# Ranking nanobody variants against Ruminococcus signal peptidase I

The target is signal peptidase I from Ruminococcus, possibly a single domain of it: MFVFTFAVNLVRVDGISMEDTLFDNDRLIIRSLFYKPKNGDIVVCSSDALGELIIKRVIALGGQHVMIDYEAGTVSVDGEVCDEPFLKYHALNDSDSFDKTFYKPEKGVYEYDVPEGYVFLMGDNRDHSNDSRRFGAVSENAVIGKAVFRFYSERAKTGKIK

The starting binder is a nanobody: QWQLVESGGGLVQAGGSLRLSCTASGFTFRILAMGWYRQTAGNEREWVALITDGGYAFYADSVKGRFTISRDNAKNTVYLQMNSLKPEDTAVYYCTAYVIGDDGLIDQYWGQGTPVTVSS

The two are predicted to dock like this:
Amino acid sequence: MFVFTFAVNLVRVDGISMEDTLFDNDRLIIRSLFYKPKNGDIVVCSSDALGELIIKRVIALGGQHVMIDYEAGTVSVDGEVCDEPFLKYHALNDSDSFDKTFYKPEKGVYEYDVPEGYVFLMGDNRDHSNDSRRFGAVSENAVIGKAVFRFYSERAKTGKIK
Amino acid sequence: QWQLVESGGGLVQAGGSLRLSCTASGFTFRILAMGWYRQTAGNEREWVALITDGGYAFYADSVKGRFTISRDNAKNTVYLQMNSLKPEDTAVYYCTAYVIGDDGLIDQYWGQGTPVTVSS
């Protein structure tokens, strides 16, 4: 559990929230030096809400608007539906897991304005991820780096991530 | 032209030790980590150990406590000390380097491999 000022860090995936992009016990190289988050990046963050390190996908950046529509099965950023080829399924639960600060214009539709200096995170395993849908956006200062390479996996081939 | 040059492989009896080394040279871009994989006939390469440029070492479960990876920054060389060797450690051992490109992505480079045979 070390996050340092080094150019890279190594982490072990603990959990299933990024399946089938990342599997439990995958080992990754994290690029930390001069990293600025971008839409679609997989990042490691410290999470005050969960009291632990998390690994999730950046869905949106500060100043962007997120809309999650469970009826249509879509996620939109600034009015544009995201192409999400990494998903094996669209989220099926529009459950009460959404944080109360979301704007909820109708059943199954959730909207969120990402504050400047924050990132909105979601796990690729949509119905098995505790993420920004529950605890809101995470400060960019909590982002440790971008997952760039899987060097070990019991279930997947090693190689570049994205 | 970059190079990864391995040495130290050979034949050893079960319970014995070997020390592998790998020297990196000629890389234009920064090496972020170096390590070892191994491959048995008919199988994919499997990760053995990795050490970062900051000196942090990580090991596959099958070799923890028996193998030690270390780094000599002055020589740009990594070592794999293999103790308490078992017949199942028999493989071709490949040095690898993870190098950051100017696009922020990581490329993986491989040595030619050094055979290790552990007889019972």

Residues are numbered sequentially along each chain, not by an antibody scheme. All structures and binding outcomes here are computed rather than measured.

The site consists mostly of strands, with hydrophobic target residues V8, L10, I29, F149 and F151 alongside positively charged R27, R31 and K160. The nanobody's CDR1 and CDR2 loops cover target V8 and L10, its framework meets target F151, and CDR3 reaches target R31, F149 and K160. Each design is built on and compared with the parent sequence, meaning the best so far.

## I100L

With I100L in CDR3, predicted binding appears enhanced. Isoleucine rests against target R31, whereas leucine only grazes it, so the contacts do not explain the gain. I100L is carried forward.

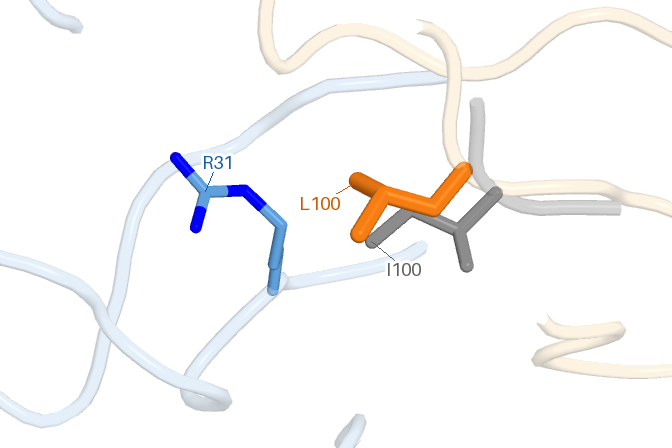
I100L beside target R31, with the old side chain gray, the new one orange and the target blue. Dashes in these pictures mark polar contacts in a single prediction; only those that persist from model to model count as bonds in the text.

## T52L/L100T

The T52L/L100T variant greatly reduces predicted binding. In CDR2, leucine keeps threonine's contact with target L10 but loses V8, while position 100 still skims target R31. Binder G104 loses its backbone hydrogen bond to target R31, and binder D103 and L105 let go of target K160. Neither edit is kept.

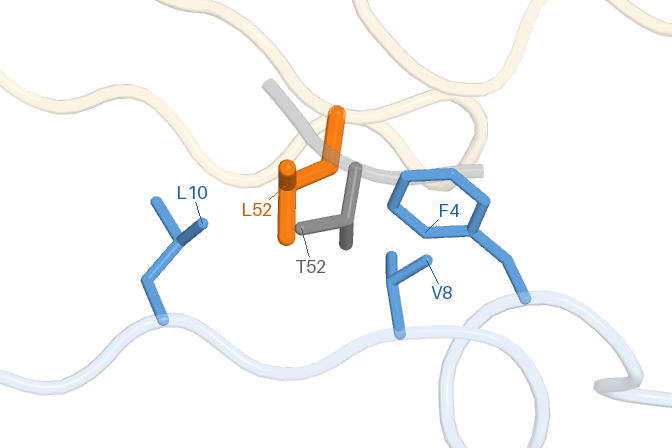
T52L with target F4, V8 and L10.

## T52L

Here T52L is examined alone, and modelled binding is diminished. Both side chains touch target V8 and L10, leaving the cause unclear. The milder drop suggests that L100T adds to the previous design's loss. The parent sequence stands.

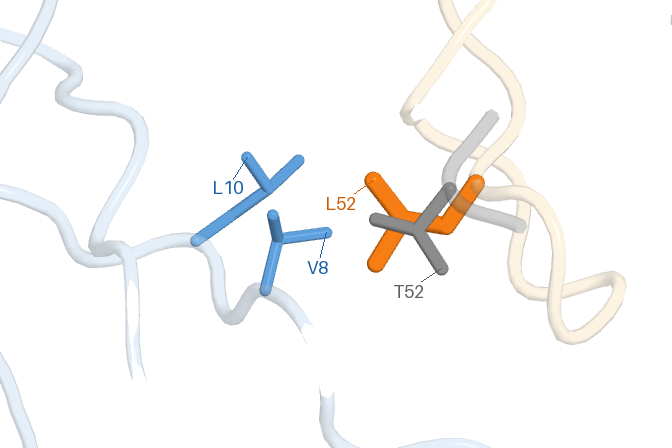
T52L with target V8 and L10.

## D107E

D107E yields a binder expected to grip the target less firmly. This CDR3 position keeps its salt bridge to target K160, but binder D103 and L105 lose that lysine, and binder Y98 leaves target F151. The longer acid may preserve its own pairing at its neighbors' expense. Aspartate stays.

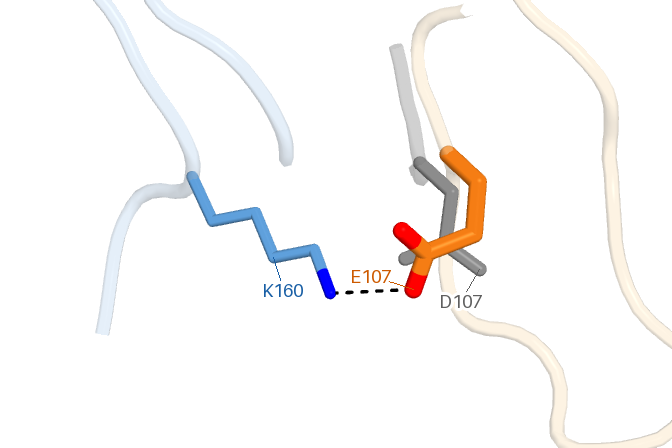
D107E with target K160.

## F58H/L105I

In the presence of F58H/L105I, computed binding appears unaffected. Histidine in CDR2 lies against target L10 as phenylalanine does, while isoleucine in CDR3 retains target K160 but loses V148. Binder L50 gains target I29, perhaps offsetting further CDR3 losses at target R31, F149 and K160. The edits are set aside.

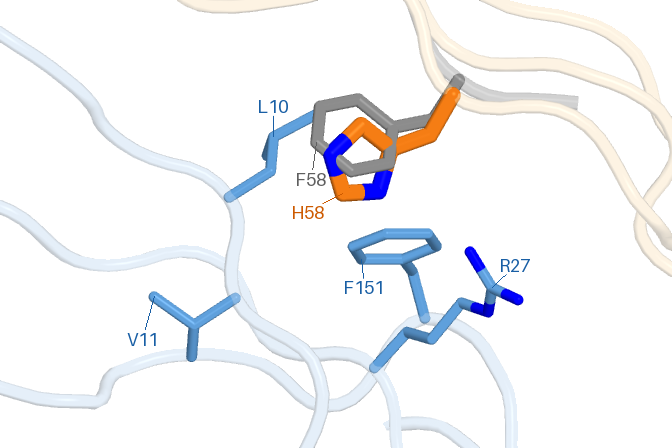
F58H with target L10, V11, R27 and F151.

## T52F/Y59Q

T52F/Y59Q sharply reduces predicted binding. In the parent sequence's CDR2, T52 sits against target V8 and L10, and binder Y59 hardly reaches target R27. The variant cannot be placed reliably, so its contacts are unknown. A rigid ring may fit poorly at position 52, but neither edit is isolated, and both are dropped.

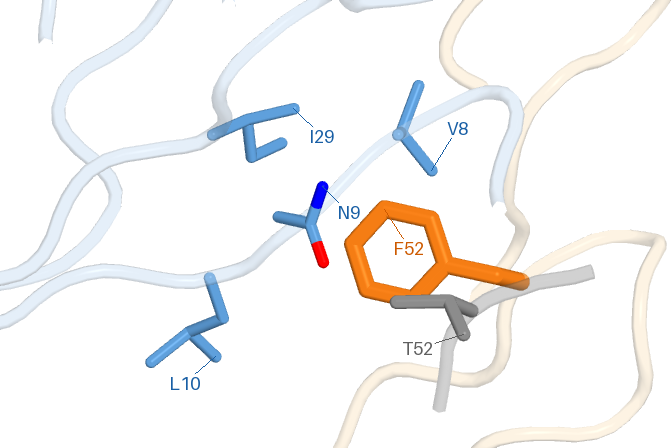
T52F with target V8, N9, L10 and I29.

## F58M

Here the edit is F58M, and modelled binding is enhanced. Methionine keeps the contact with target L10 and adds V11, plausibly because a flexible hydrophobic chain follows the strand better than a flat ring. Binder L50 gains target I29, and binder Y56 moves from target F6 to L10. F58M joins the parent sequence.

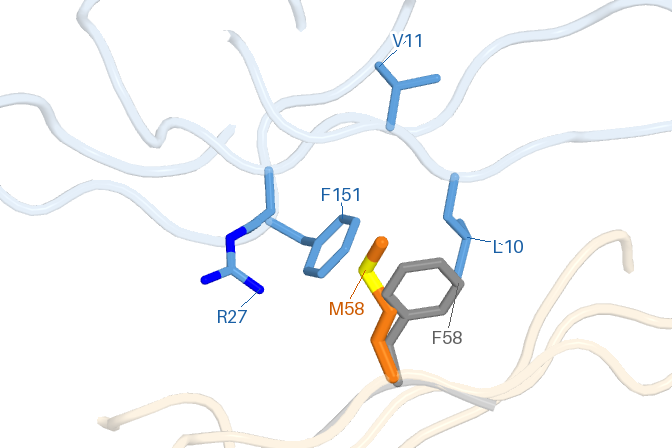
F58M with target L10, V11, R27 and F151.

## L32F/Y56L

L32F/Y56L yields a binder predicted to hold on about as firmly. In CDR1, phenylalanine adds target A7 to the existing V8 contact, while position 56 in CDR2 trades target L10 for N9. Binder R30 loses target L33, and binder L50 and I106 lose target I29. Gains and losses may cancel, and the parent sequence is unchanged.

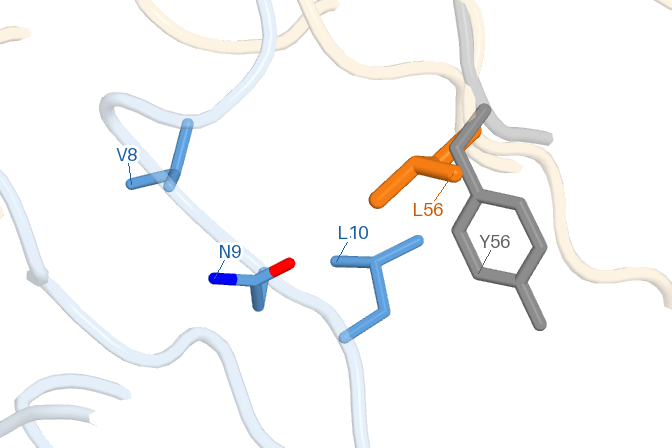
Y56L with target V8, N9 and L10.

## L32A/Y98F

With L32A/Y98F, computed binding appears enhanced. Alanine gives up target V8, yet binder I31, T52 and D53 gain target A7, N9 and F6, respectively. A smaller side chain may let CDR1 and CDR2 settle closer.

In CDR3, phenylalanine keeps target I29 and F149, hydrophobic partners with no need for tyrosine's hydroxyl. Losses include the hydrogen bond from binder Y37 to the backbone of target F151. Either edit could account for the improvement, and both are carried forward.

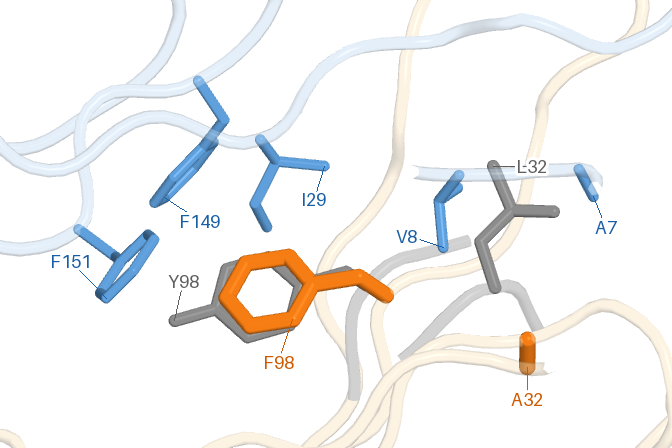
Y98F and L32A with target A7, V8, I29, F149 and F151.

## A33Y

The A33Y variant reduces predicted binding. Alanine in CDR1 only brushes target V8, whereas tyrosine hydrogen-bonds to target N9 and presses against N9, L10 and I29. The nanobody shifts, gaining some contacts elsewhere, but binder I31, L50 and T52 lose target A7, I29 and V8, respectively. The ring seems to displace a better overall fit, and alanine stays.

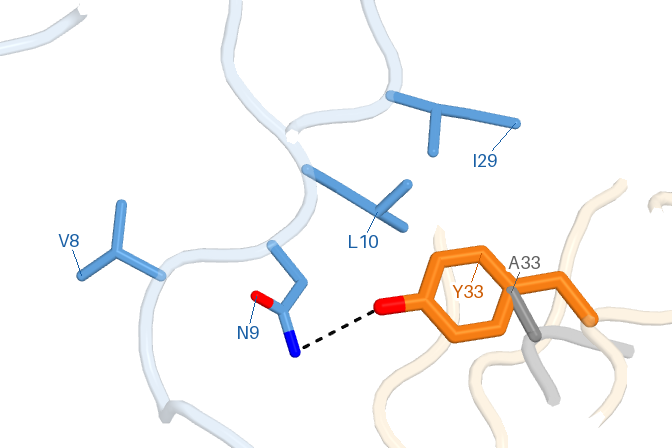
A33Y with target V8, N9, L10 and I29.

## G104Q/L105D

This design tests G104Q/L105D in CDR3, and modelled binding is enhanced. Glutamine lies against target Y35 and hydrogen-bonds to the backbone of target K36. The backbone hydrogen bond to target R31 passes from binder position 104 to 105.

There, aspartate replaces a leucine that by now has no stable contact, and forms a salt bridge with target K160. The backbone of binder I106 also bonds to that lysine. Polar side chains probably suit this positively charged edge, though their separate shares are unknown. Both enter the parent sequence.

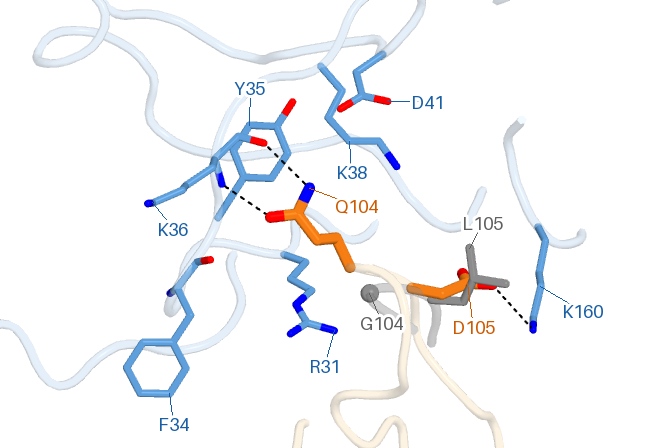
G104Q and L105D with target residues including R31, Y35, K36 and K160.

## D53Y/L100W

D53Y/L100W yields a binder with a weaker predicted grip. Aspartate in CDR2 touches target F6 and A7 and hydrogen-bonds to the backbone of A7 and V8, but tyrosine finds no lasting partner. In CDR3, tryptophan keeps target R31 and loses L33. The missing hydrogen bonds are a likely cause, although tryptophan may contribute. Neither edit is kept.

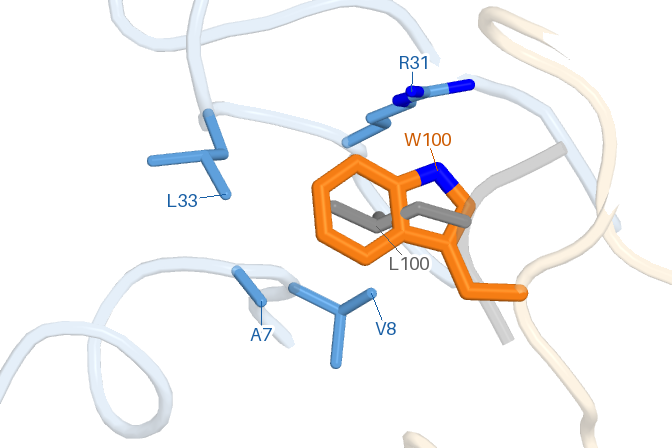
L100W with target A7, V8, R31 and L33.

## T52R

In the presence of T52R, computed binding appears unaffected. Arginine exchanges target V8, N9 and L10 for F6, binder D53 loses its hydrogen bonds to the target backbone, and binder I106 regains target I29. The new contacts may compensate, and size alone evidently does not decide this position. Threonine stays.

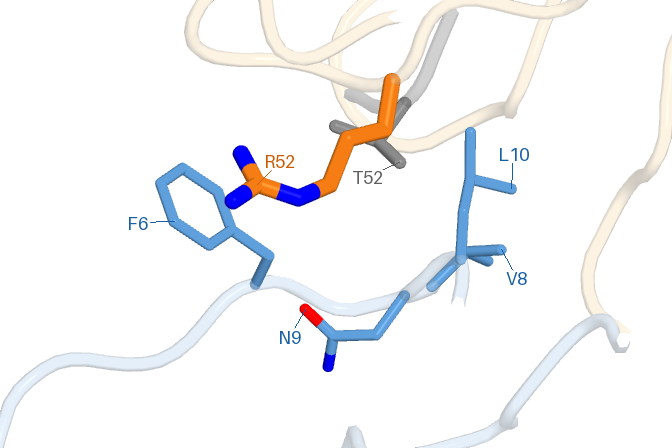
T52R with target F6, V8, N9 and L10.

## D53T/D105E

The effect of D53T/D105E is to reduce predicted binding. Threonine retains only target F6, without aspartate's bonds to the target backbone. Glutamate loses target R31 and K160 despite its unchanged charge, suggesting that reach matters too. Either loop could be responsible, and both aspartates remain.

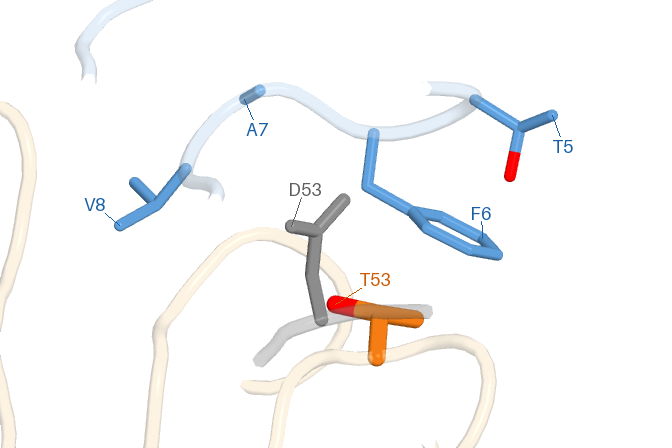
D53T with target T5, F6, A7 and V8.

## D103Q

Here D103Q is examined, and modelled binding is essentially unchanged. Both side chains scarcely reach target K146, so this CDR3 position now seems peripheral. The edit is not adopted.

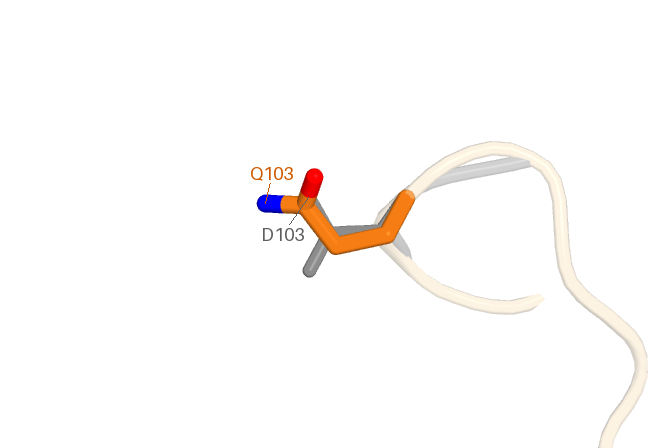
D103Q, with no target residue near enough to draw.

## T52P/D105I

T52P/D105I yields a binder expected to hold the target less firmly. Proline keeps target L10 but loses V8 and N9, and neighboring binder D53 loses its bonds to the target backbone. Isoleucine forfeits the salt bridge with target K160 and the backbone bond to target R31. A constrained CDR2, a lost charge or both may be responsible. The parent sequence stands.

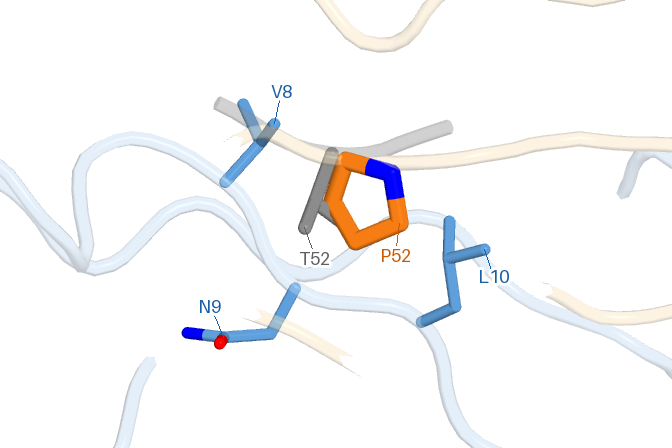
T52P with target V8, N9 and L10.

## The resulting sequence

The best design carries L32A/F58M/Y98F/I100L/G104Q/L105D: QWQLVESGGGLVQAGGSLRLSCTASGFTFRIAAMGWYRQTAGNEREWVALITDGGYAMYADSVKGRFTISRDNAKNTVYLQMNSLKPEDTAVYYCTAFVLGDDQDIDQYWGQGTPVTVSS

It is predicted to bind far better than the starting nanobody, with a confidently modelled interface.

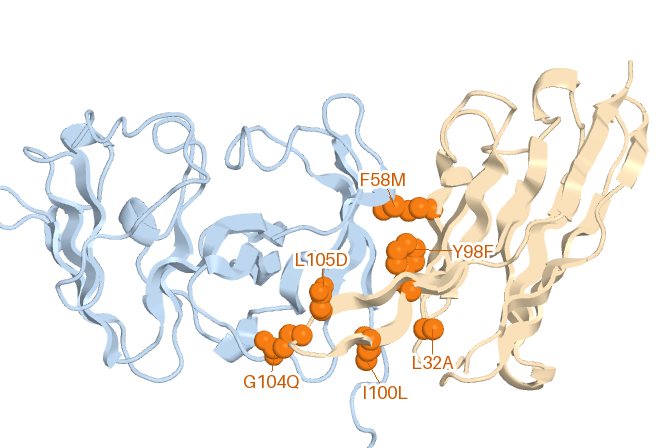
The final complex, with the target pale blue, the binder pale orange and side chains that differ from the start as orange spheres.

## What this target wants from a binder

The predictions favor a hydrophobic center. Binder W47, L50, M58, F98 and I106 together cover target L10, V11, I29, V148, F149, F151 and Y152. Methionine is preferred to phenylalanine at binder position 58, and leucine to isoleucine at 100.

Around that center, they favor well-placed polar groups: threonine at binder position 52 along target V8 to L10, aspartate at 53 for the target backbone, glutamine at 104 for target Y35 and K36, and short acids at 105 and 107 for target K160. The best design also keeps binder positions 32 and 33 small.

The predictions disfavor tyrosine at binder position 33, leucine at 52 and glutamate at 107. Paired edits argue less certainly against phenylalanine or proline at 52, threonine or tryptophan at 100, and replacing the aspartates at 53 and 105. Throughout, they favor the fit of whole loops over extra contacts from a single side chain.